# Changes to a minibinder against a bacterial MORN repeat protein

Target, a bacterial MORN repeat protein: MLLPITLLVMMAIASPNLSGCIPSPNLNSRMTNSTNNSATYFGSWKSYQIPFVPEEPISQEEAEKRRSYYIGYYNSSKQLERFEKYLDAKLEWQDQYVYWDNGKLKTRSMNKADGSQIIQNFDRRGNIIK

Starting minibinder: DEMRMYELAITLQKKGDYVVVILELYRLLDGARIRVLVDRQVKRFRDKEEMRIFLHNVLDGYPGIPEETYRALDRAIEEVVAQ

All structures and effects on binding described here come from computation, not experiment.

## Trial 1: Glu7→Met/Gln13→Trp

Both changes lie in the binder's first strand, and their original contacts are unknown because the starting design cannot be placed reliably on the target. The pair is favored by the calculation and becomes the incumbent. Met7 lies against target Leu8 and Met10, and Trp13 against target Pro4. Nonpolar side chains probably suit this greasy segment better than polar ones.

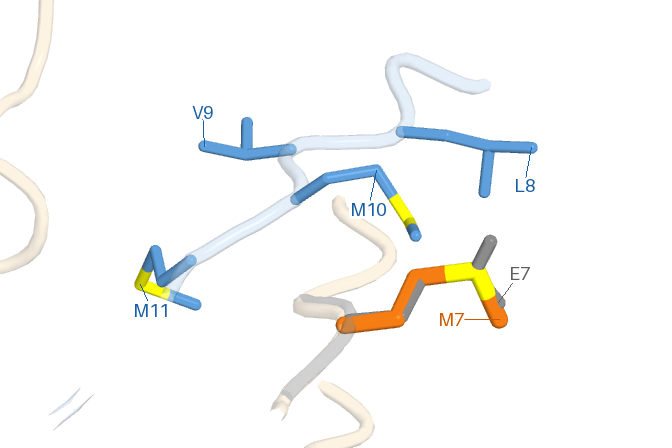
Glu7→Met near target Leu8 and Met10, with the old side chain gray, the new one orange and target residues blue. Here and below, any dashes link polar atoms that lie close in one sampled model; the text follows the consensus of the predictions, so the two can differ.

## Trial 2: Ala9→Val/His56→Phe/Leu59→Ser

Ala9, in the first strand, grazes target Leu7 and Leu8. In the first helix, His56 brushes target Lys112 and Leu59 target Val9. The variant scores below the incumbent. Its placement is uncertain, so contacts offer no explanation.

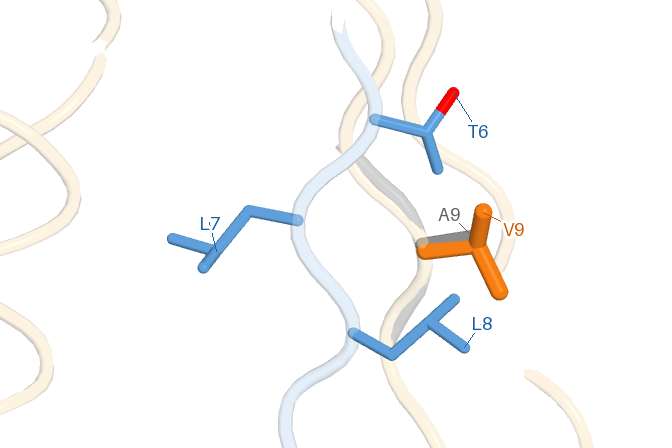
Ala9→Val beside target Thr6, Leu7 and Leu8.

## Trial 3: Asn57→Gly

Asn57, in the first helix, touches target Tyr48 and Ile50 and hydrogen-bonds to target Arg108. Its replacement is computed to be favorable and is kept. The binder shifts, leaving Gly57 lightly against target Trp45 and Tyr70. Binder Phe45 and Glu50 now reach target Tyr48, and binder Glu49 meets target Lys112. Removing the side chain may let the helix settle into a better position.

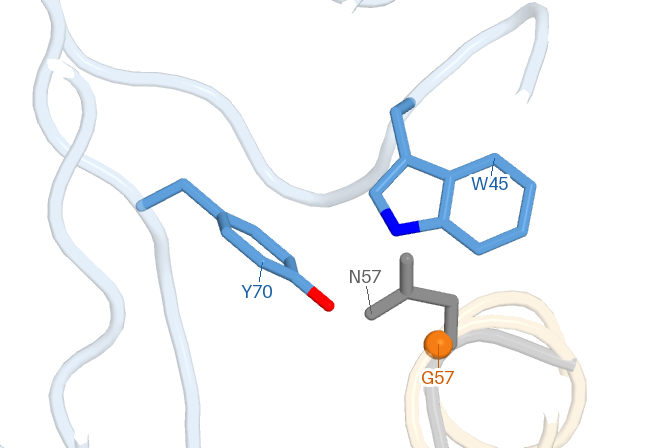
Asn57→Gly with target Trp45 and Tyr70.

## Trial 4: Phe54→Tyr/Leu73→Ala/Gln83→Arg

Phe54, in the first helix, rests on target Trp45 and Tyr48, and Leu73, in the second, on target Leu7. Terminal Gln83 touches target Leu2 and hydrogen-bonds to the backbone of target Leu3. The combination scores above the incumbent and replaces it. Tyr54 keeps both aromatic partners, while Ala73 only skims target Leu7. Arg83 retains the hydrogen bond and reaches target Ile5, and binder Trp13 gains a bond to the target Leu2 backbone. A better-held target N-terminus may account for the gain.

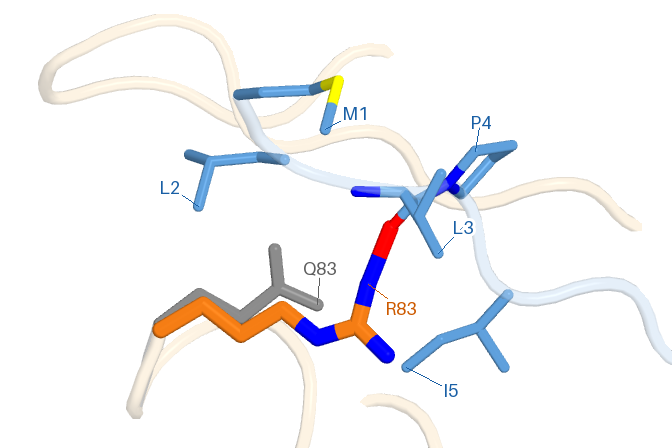
Gln83→Arg alongside target Met1 through Ile5.

## Trial 5: Leu8→Ile/Gln41→Asn

Leu8, in the first strand, pairs its backbone with target Val9, whereas Gln41, in the third, has no lasting partner on the target. The variant scores about level with the incumbent and is not kept. Ile8 preserves the pairing and adds contact with target Met11; Asn41 stays clear. Binder Tyr6 and Lys43 gain contacts while binder Leu28 and Ile65 lose them, so the effects may cancel.

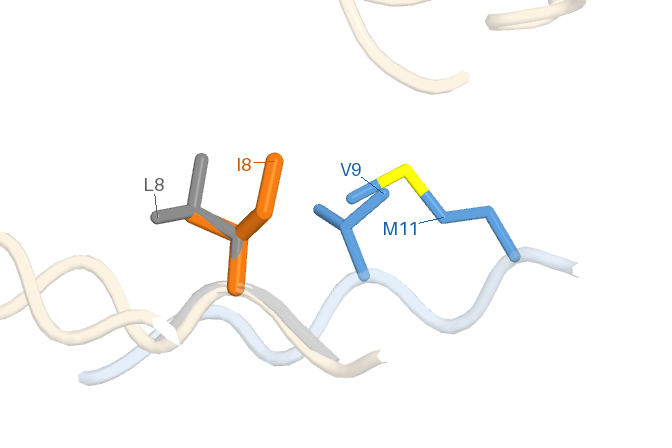
Leu8→Ile next to target Val9 and Met11.

## Trial 6: Leu8→Ile/Val20→Glu/Gln41→Asn/Gly64→Asn

The previous two changes recur with others at Val20, in the second strand, and Gly64, in a loop. Of the four original residues, only Leu8 consistently engages the target. The calculation favors this set, and all four are carried forward. Ile8 again touches target Met11. Binder Asp47 gains a salt bridge to target Lys112 and binder Gly57 a backbone hydrogen bond to target Ser44, although binder Glu50 loses its bond to target Tyr48. Comparison with trial 5 implicates Glu20, Asn64 or both, presumably acting indirectly, since neither makes a persistent contact.

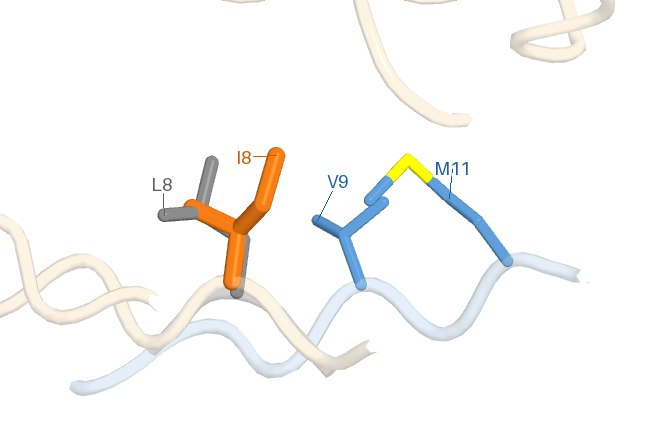
Leu8→Ile with target Val9 and Met11.

## Trial 7: Leu25→His/Phe45→Tyr

Leu25, in the second strand, just reaches target Met11, and Phe45, in the third, leans on target Tyr48. The pair is strongly disfavored by the calculation. His25 loses its contact, while Tyr45 keeps its partner. The bond from binder Gly57 to target Ser44 disappears, as does contact between binder Asp60 and target Tyr70. Added polarity at either site may unsettle the neighboring helix.

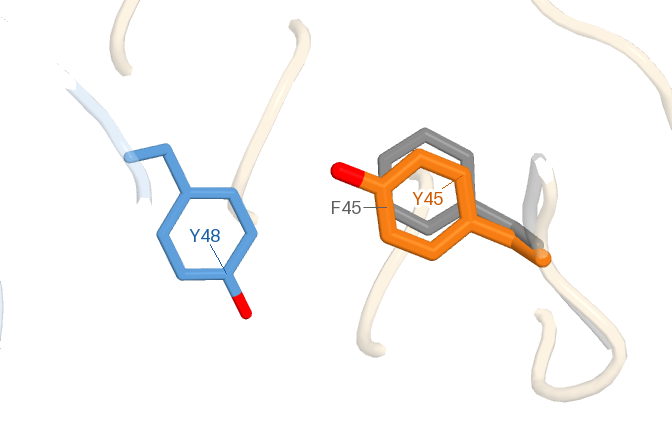
Phe45→Tyr against target Tyr48.

## Trial 8: Ile8→Thr/Ala9→Glu

Ile8 pairs with target Val9 and touches target Met11, while Ala9 grazes target Leu7 and Leu8. The variant scores far below the incumbent. Thr8 keeps the backbone pairing but loses target Met11, and Glu9 lies against target Thr6 and Leu8. Binder Thr11, Trp13 and Gly57 each lose a hydrogen bond. Polar groups seem poorly suited to this largely hydrophobic stretch.

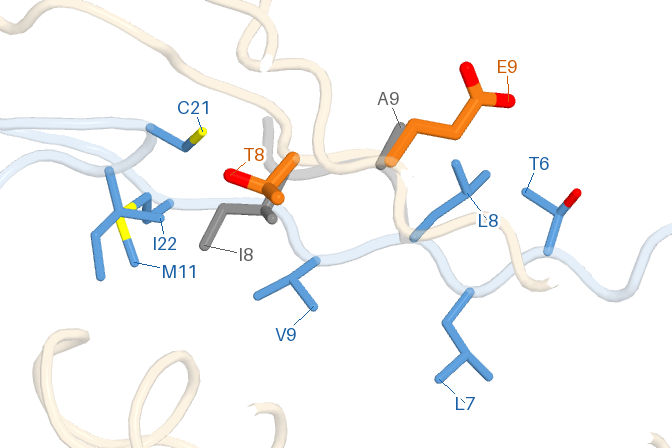
Ile8→Thr/Ala9→Glu with target Thr6 through Val9 and Met11.

## Trial 9: Glu2→Pro/Phe45→Tyr

Glu2 pairs its backbone with target Ser15 at the start of the first strand, and Phe45 contacts target Tyr48. These changes are computed to be highly unfavorable. The binder moves, Pro2 disengages, and binder Met3 loses target Ala12, Ile13 and Ala14. Proline lacks an amide hydrogen and could fray the strand. Tyr45 still touches target Tyr48, but its presence in trial 7 makes it a suspect too.

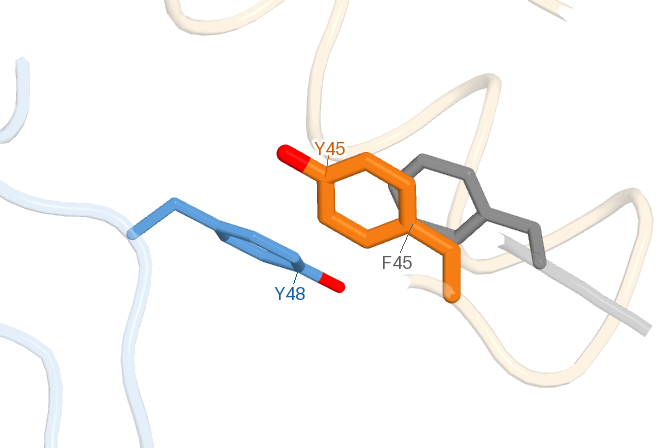
Phe45→Tyr beside target Tyr48.

## Trial 10: Asp47→Tyr

Asp47, in the loop before the first helix, forms a salt bridge with target Lys112. This single change scores far below the incumbent. Tyr47 meets target Ile118 instead, and the binder adopts a different pose. The charge pair probably helps position this end of the helix, which a neutral ring cannot do in the same way.

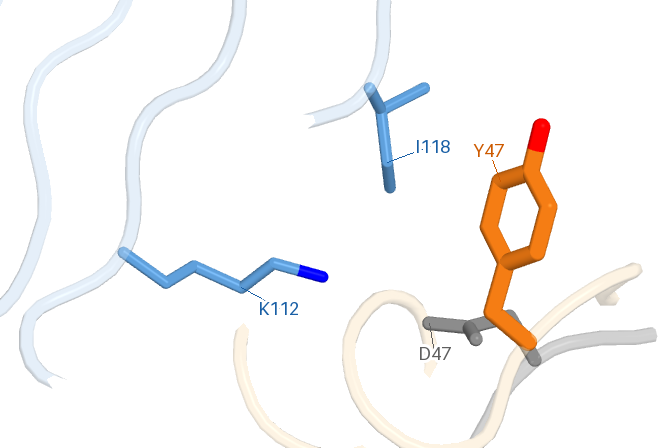
Asp47→Tyr with target Lys112 and Ile118.

## Trial 11: Leu12→Glu/Ala72→Ile

Leu12, in the first strand, pairs with the target Ile5 backbone, and Ala72, in the second helix, brushes target Leu7. The calculation disfavors the pair. Glu12 remains paired and Ile72 contacts target Leu7 more fully, but binder Trp13 and Asp60 lose hydrogen bonds to target Leu2 and Arg66, respectively. Either the new charge or the added bulk could disturb the fit.

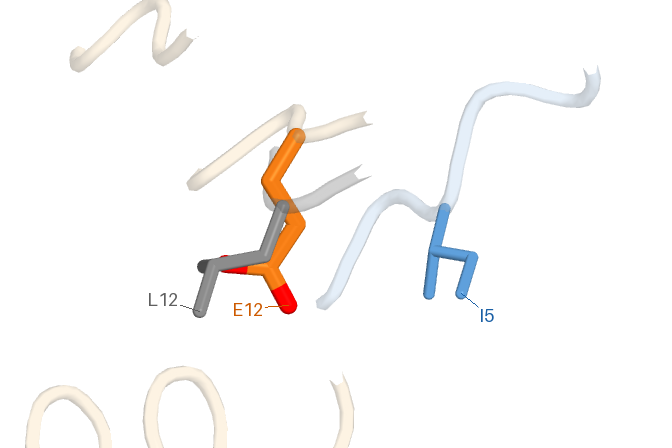
Leu12→Glu opposite target Ile5.

## Trial 12: Thr11→Ser/Arg83→Glu

Thr11, in the first strand, hydrogen-bonds to target Thr6. Arg83 touches target Leu2 and Ile5 and bonds to the target Leu3 backbone. The result is computed to be unfavorable. Neither new residue holds on to the target, and the binder shifts, with its Glu2 and Met3 also losing contacts. Shorter side chains at one end of the strand pairing may loosen the other.

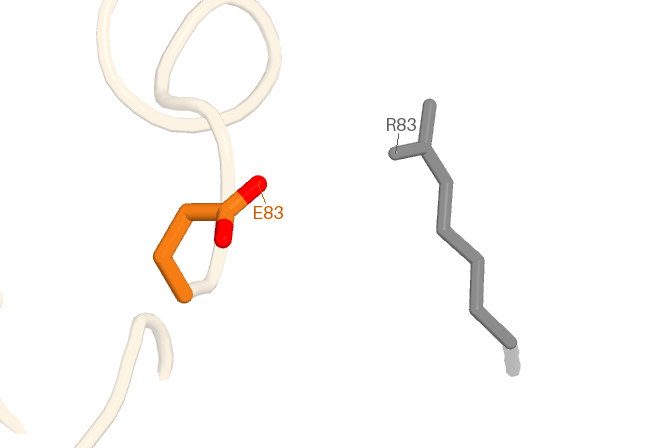
Arg83→Glu, with no target residue near enough to draw.

## Trial 13: Arg4→His/Glu50→Asp

Arg4, in the first strand, pairs with the target Ile13 backbone, and Glu50, in the first helix, forms a salt bridge with target Arg108. The variant scores above the incumbent and takes its place. His4 keeps the pairing and adds contact with target Ser15, while Asp50 switches to target Lys112, joining binder Asp47. Either gain might outweigh the lost contact between binder Pro63 and target Ile13.

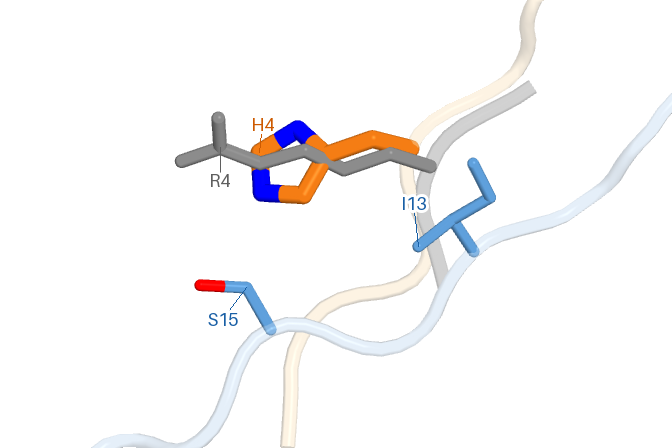
Arg4→His near target Ile13 and Ser15.

## Trial 14: Asp47→Glu/Ala73→Tyr

Asp47 is salt-bridged to target Lys112, and Ala73 skims target Leu7. The calculation strongly disfavors the variant and finds no dependable binding arrangement. Glutamate preserves the charge but lengthens its reach, and tyrosine may crowd the second helix; the two effects cannot be separated.

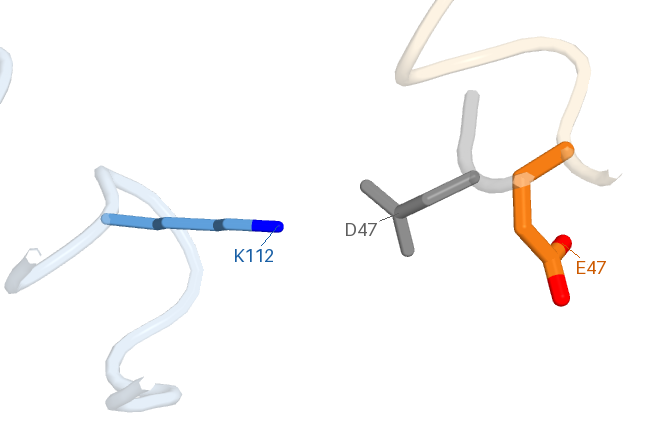
Asp47→Glu near target Lys112.

## Trial 15: Thr11→Tyr/Tyr54→Ile/Val58→Phe

Thr11 hydrogen-bonds to target Thr6. In the first helix, Tyr54 rests on target Trp45 and Tyr48, and Val58 on target Trp45. The trio scores far below the incumbent, and its position on the target is unresolved. Moving the aromatic ring one helical turn may spoil the fit around target Trp45, though Tyr11 could equally be responsible.

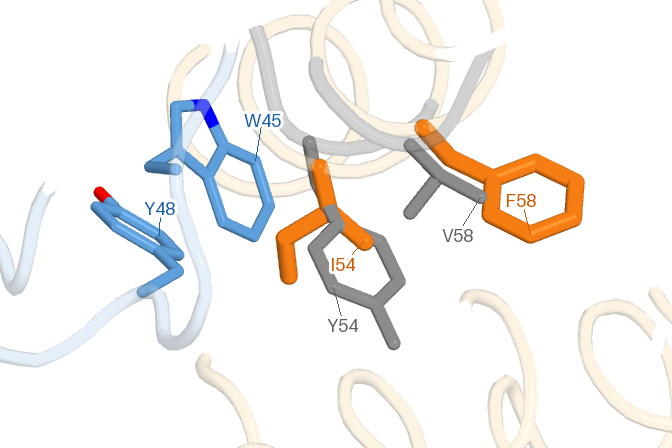
Tyr54→Ile/Val58→Phe with target Trp45 and Tyr48.

## Trial 16: Met3→Leu/Ile10→Val/Asp50→Asn/Ala72→Leu

In the first strand, Met3 covers target Ala12 through Ala14 and Ile10 pairs with target Leu7. Asp50 is salt-bridged to target Lys112, and Ala72 brushes target Leu7. The set is computed to be very unfavorable. The binder shifts, and Leu3, Val10 and Leu72 all disengage, while Asn50 offers target Lys112 only a hydrogen bond. Binder His4 and Met5 also lose contacts, suggesting that the strand peels away.

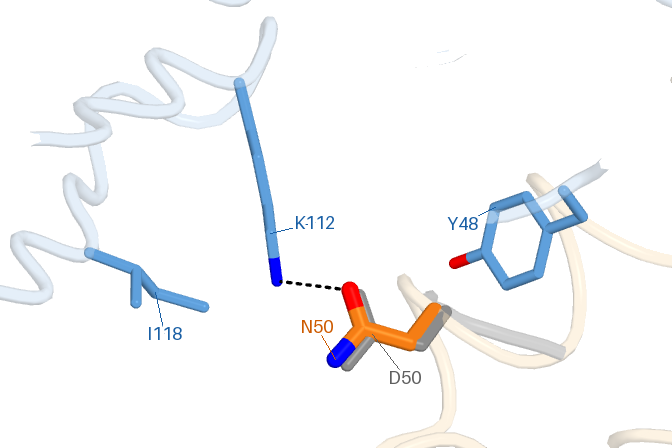
Asp50→Asn among target Tyr48, Lys112 and Ile118.

## Trial 17: Glu2→Asn/Tyr6→Leu/Leu12→Arg/Leu28→Ile

Glu2, Tyr6 and Leu12 pair with target Ser15, Met11 and Ile5, respectively. Tyr6 also touches target Ile13, and Leu28, in the second strand, touches target Met10. The variant is heavily disfavored by the calculation. All three backbone pairings survive, but Leu6 trades target Ile13 for Met11, Ile28 loses its partner, and binder Met3 and Met5 shed contacts. Backbone bonds apparently need the support of side-chain packing.

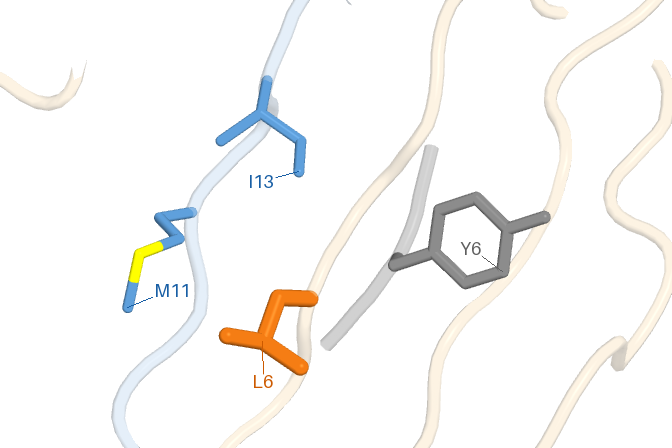
Tyr6→Leu beside target Met11 and Ile13.

## Trial 18: His56→Lys/Tyr62→Leu

His56 lightly contacts target Tyr70 and Lys85, and Tyr62, in the loop after the first helix, covers target Met11 and Ile13. The pair scores far below the incumbent, with no trustworthy model of the complex. Repulsion from target Lys85 and reduced hydrophobic cover are both possible causes.

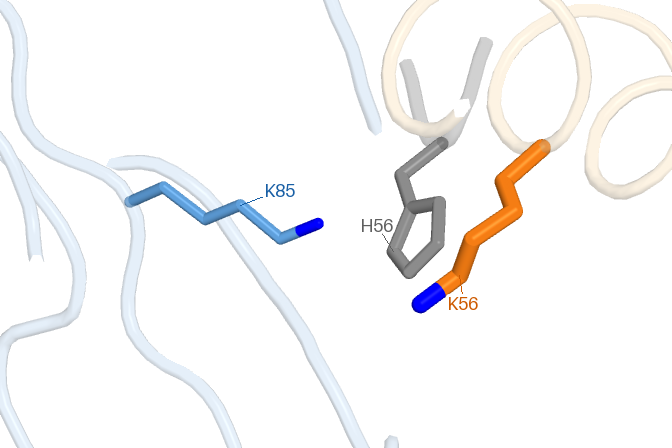
His56→Lys near target Lys85.

## Trial 19: Lys14→Gln/Leu59→Lys/Ala73→Lys

Lys14, in the first strand, touches target Leu2, Leu59 touches target Val9, and Ala73 skims target Leu7. The changes are computed to be strongly unfavorable, and the binder can no longer be placed reliably. Two new positive charges beside nonpolar target residues are a plausible cause.

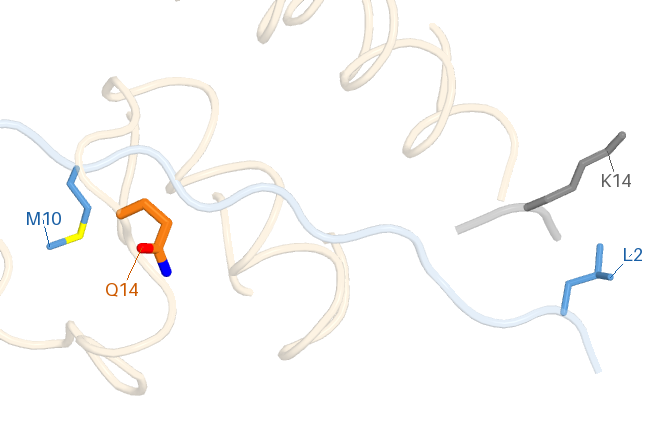
Lys14→Gln with target Leu2 and Met10.

## Final design

The best design is that of trial 13, which accumulates the changes of trials 1, 3, 4, 6 and 13. It scores far above the start, and its interface is predicted with confidence.

Final sequence: DEMHMYMIAITLWKKGDYVEVILELYRLLDGARIRVLVDRNVKRFRDKEDMRIYLHGVLDGYPNIPEETYRAADRAIEEVVAR

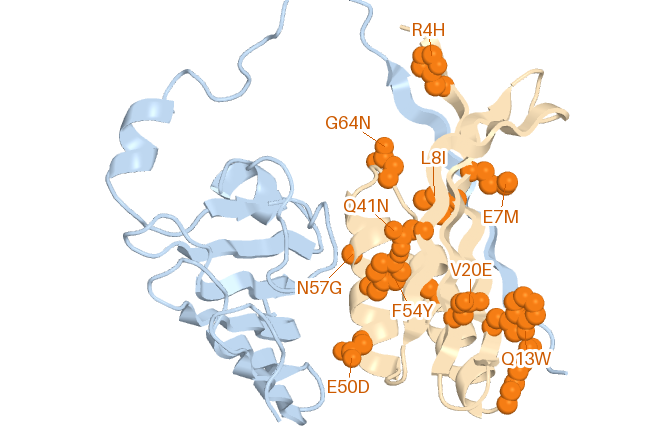
The final complex, with the target pale blue, the binder pale orange and side chains that differ from the start as orange spheres.

## What the predictions favor

The predictions favor an antiparallel strand along the target's hydrophobic N-terminal segment, with binder positions 2, 4, 6, 8, 10 and 12 pairing with target Ser15, Ile13, Met11, Val9, Leu7 and Ile5. Nonpolar or aromatic side chains cover this segment: binder Met3, Met5, Tyr6, Met7, Ile8 and Trp13, supported by Leu28, Leu59 and Tyr62. Binder Thr11 bonds to target Thr6, and the long binder Arg83 reaches target Leu2, Leu3 and Ile5.

A second patch favors aromatic rings at binder positions 45 and 54 against target Tyr48, with binder Tyr54 and Val58 on target Trp45 and glycine at binder position 57. Binder Asp47 and Asp50 complement target Lys112. Further modelled salt bridges join binder Arg52, Asp60 and Glu67 to target Glu92, Lys85 and Arg67, respectively, though these binder positions were never varied.

The calculations argue against proline in the pairing strand, new charges beside the hydrophobic segment, larger residues in place of binder Ala72 and Ala73, tyrosine at binder position 45, and loss of the acids facing target Lys112. Only Asn57→Gly and Asp47→Tyr were tried alone, so the other preferences are inferred from combined changes.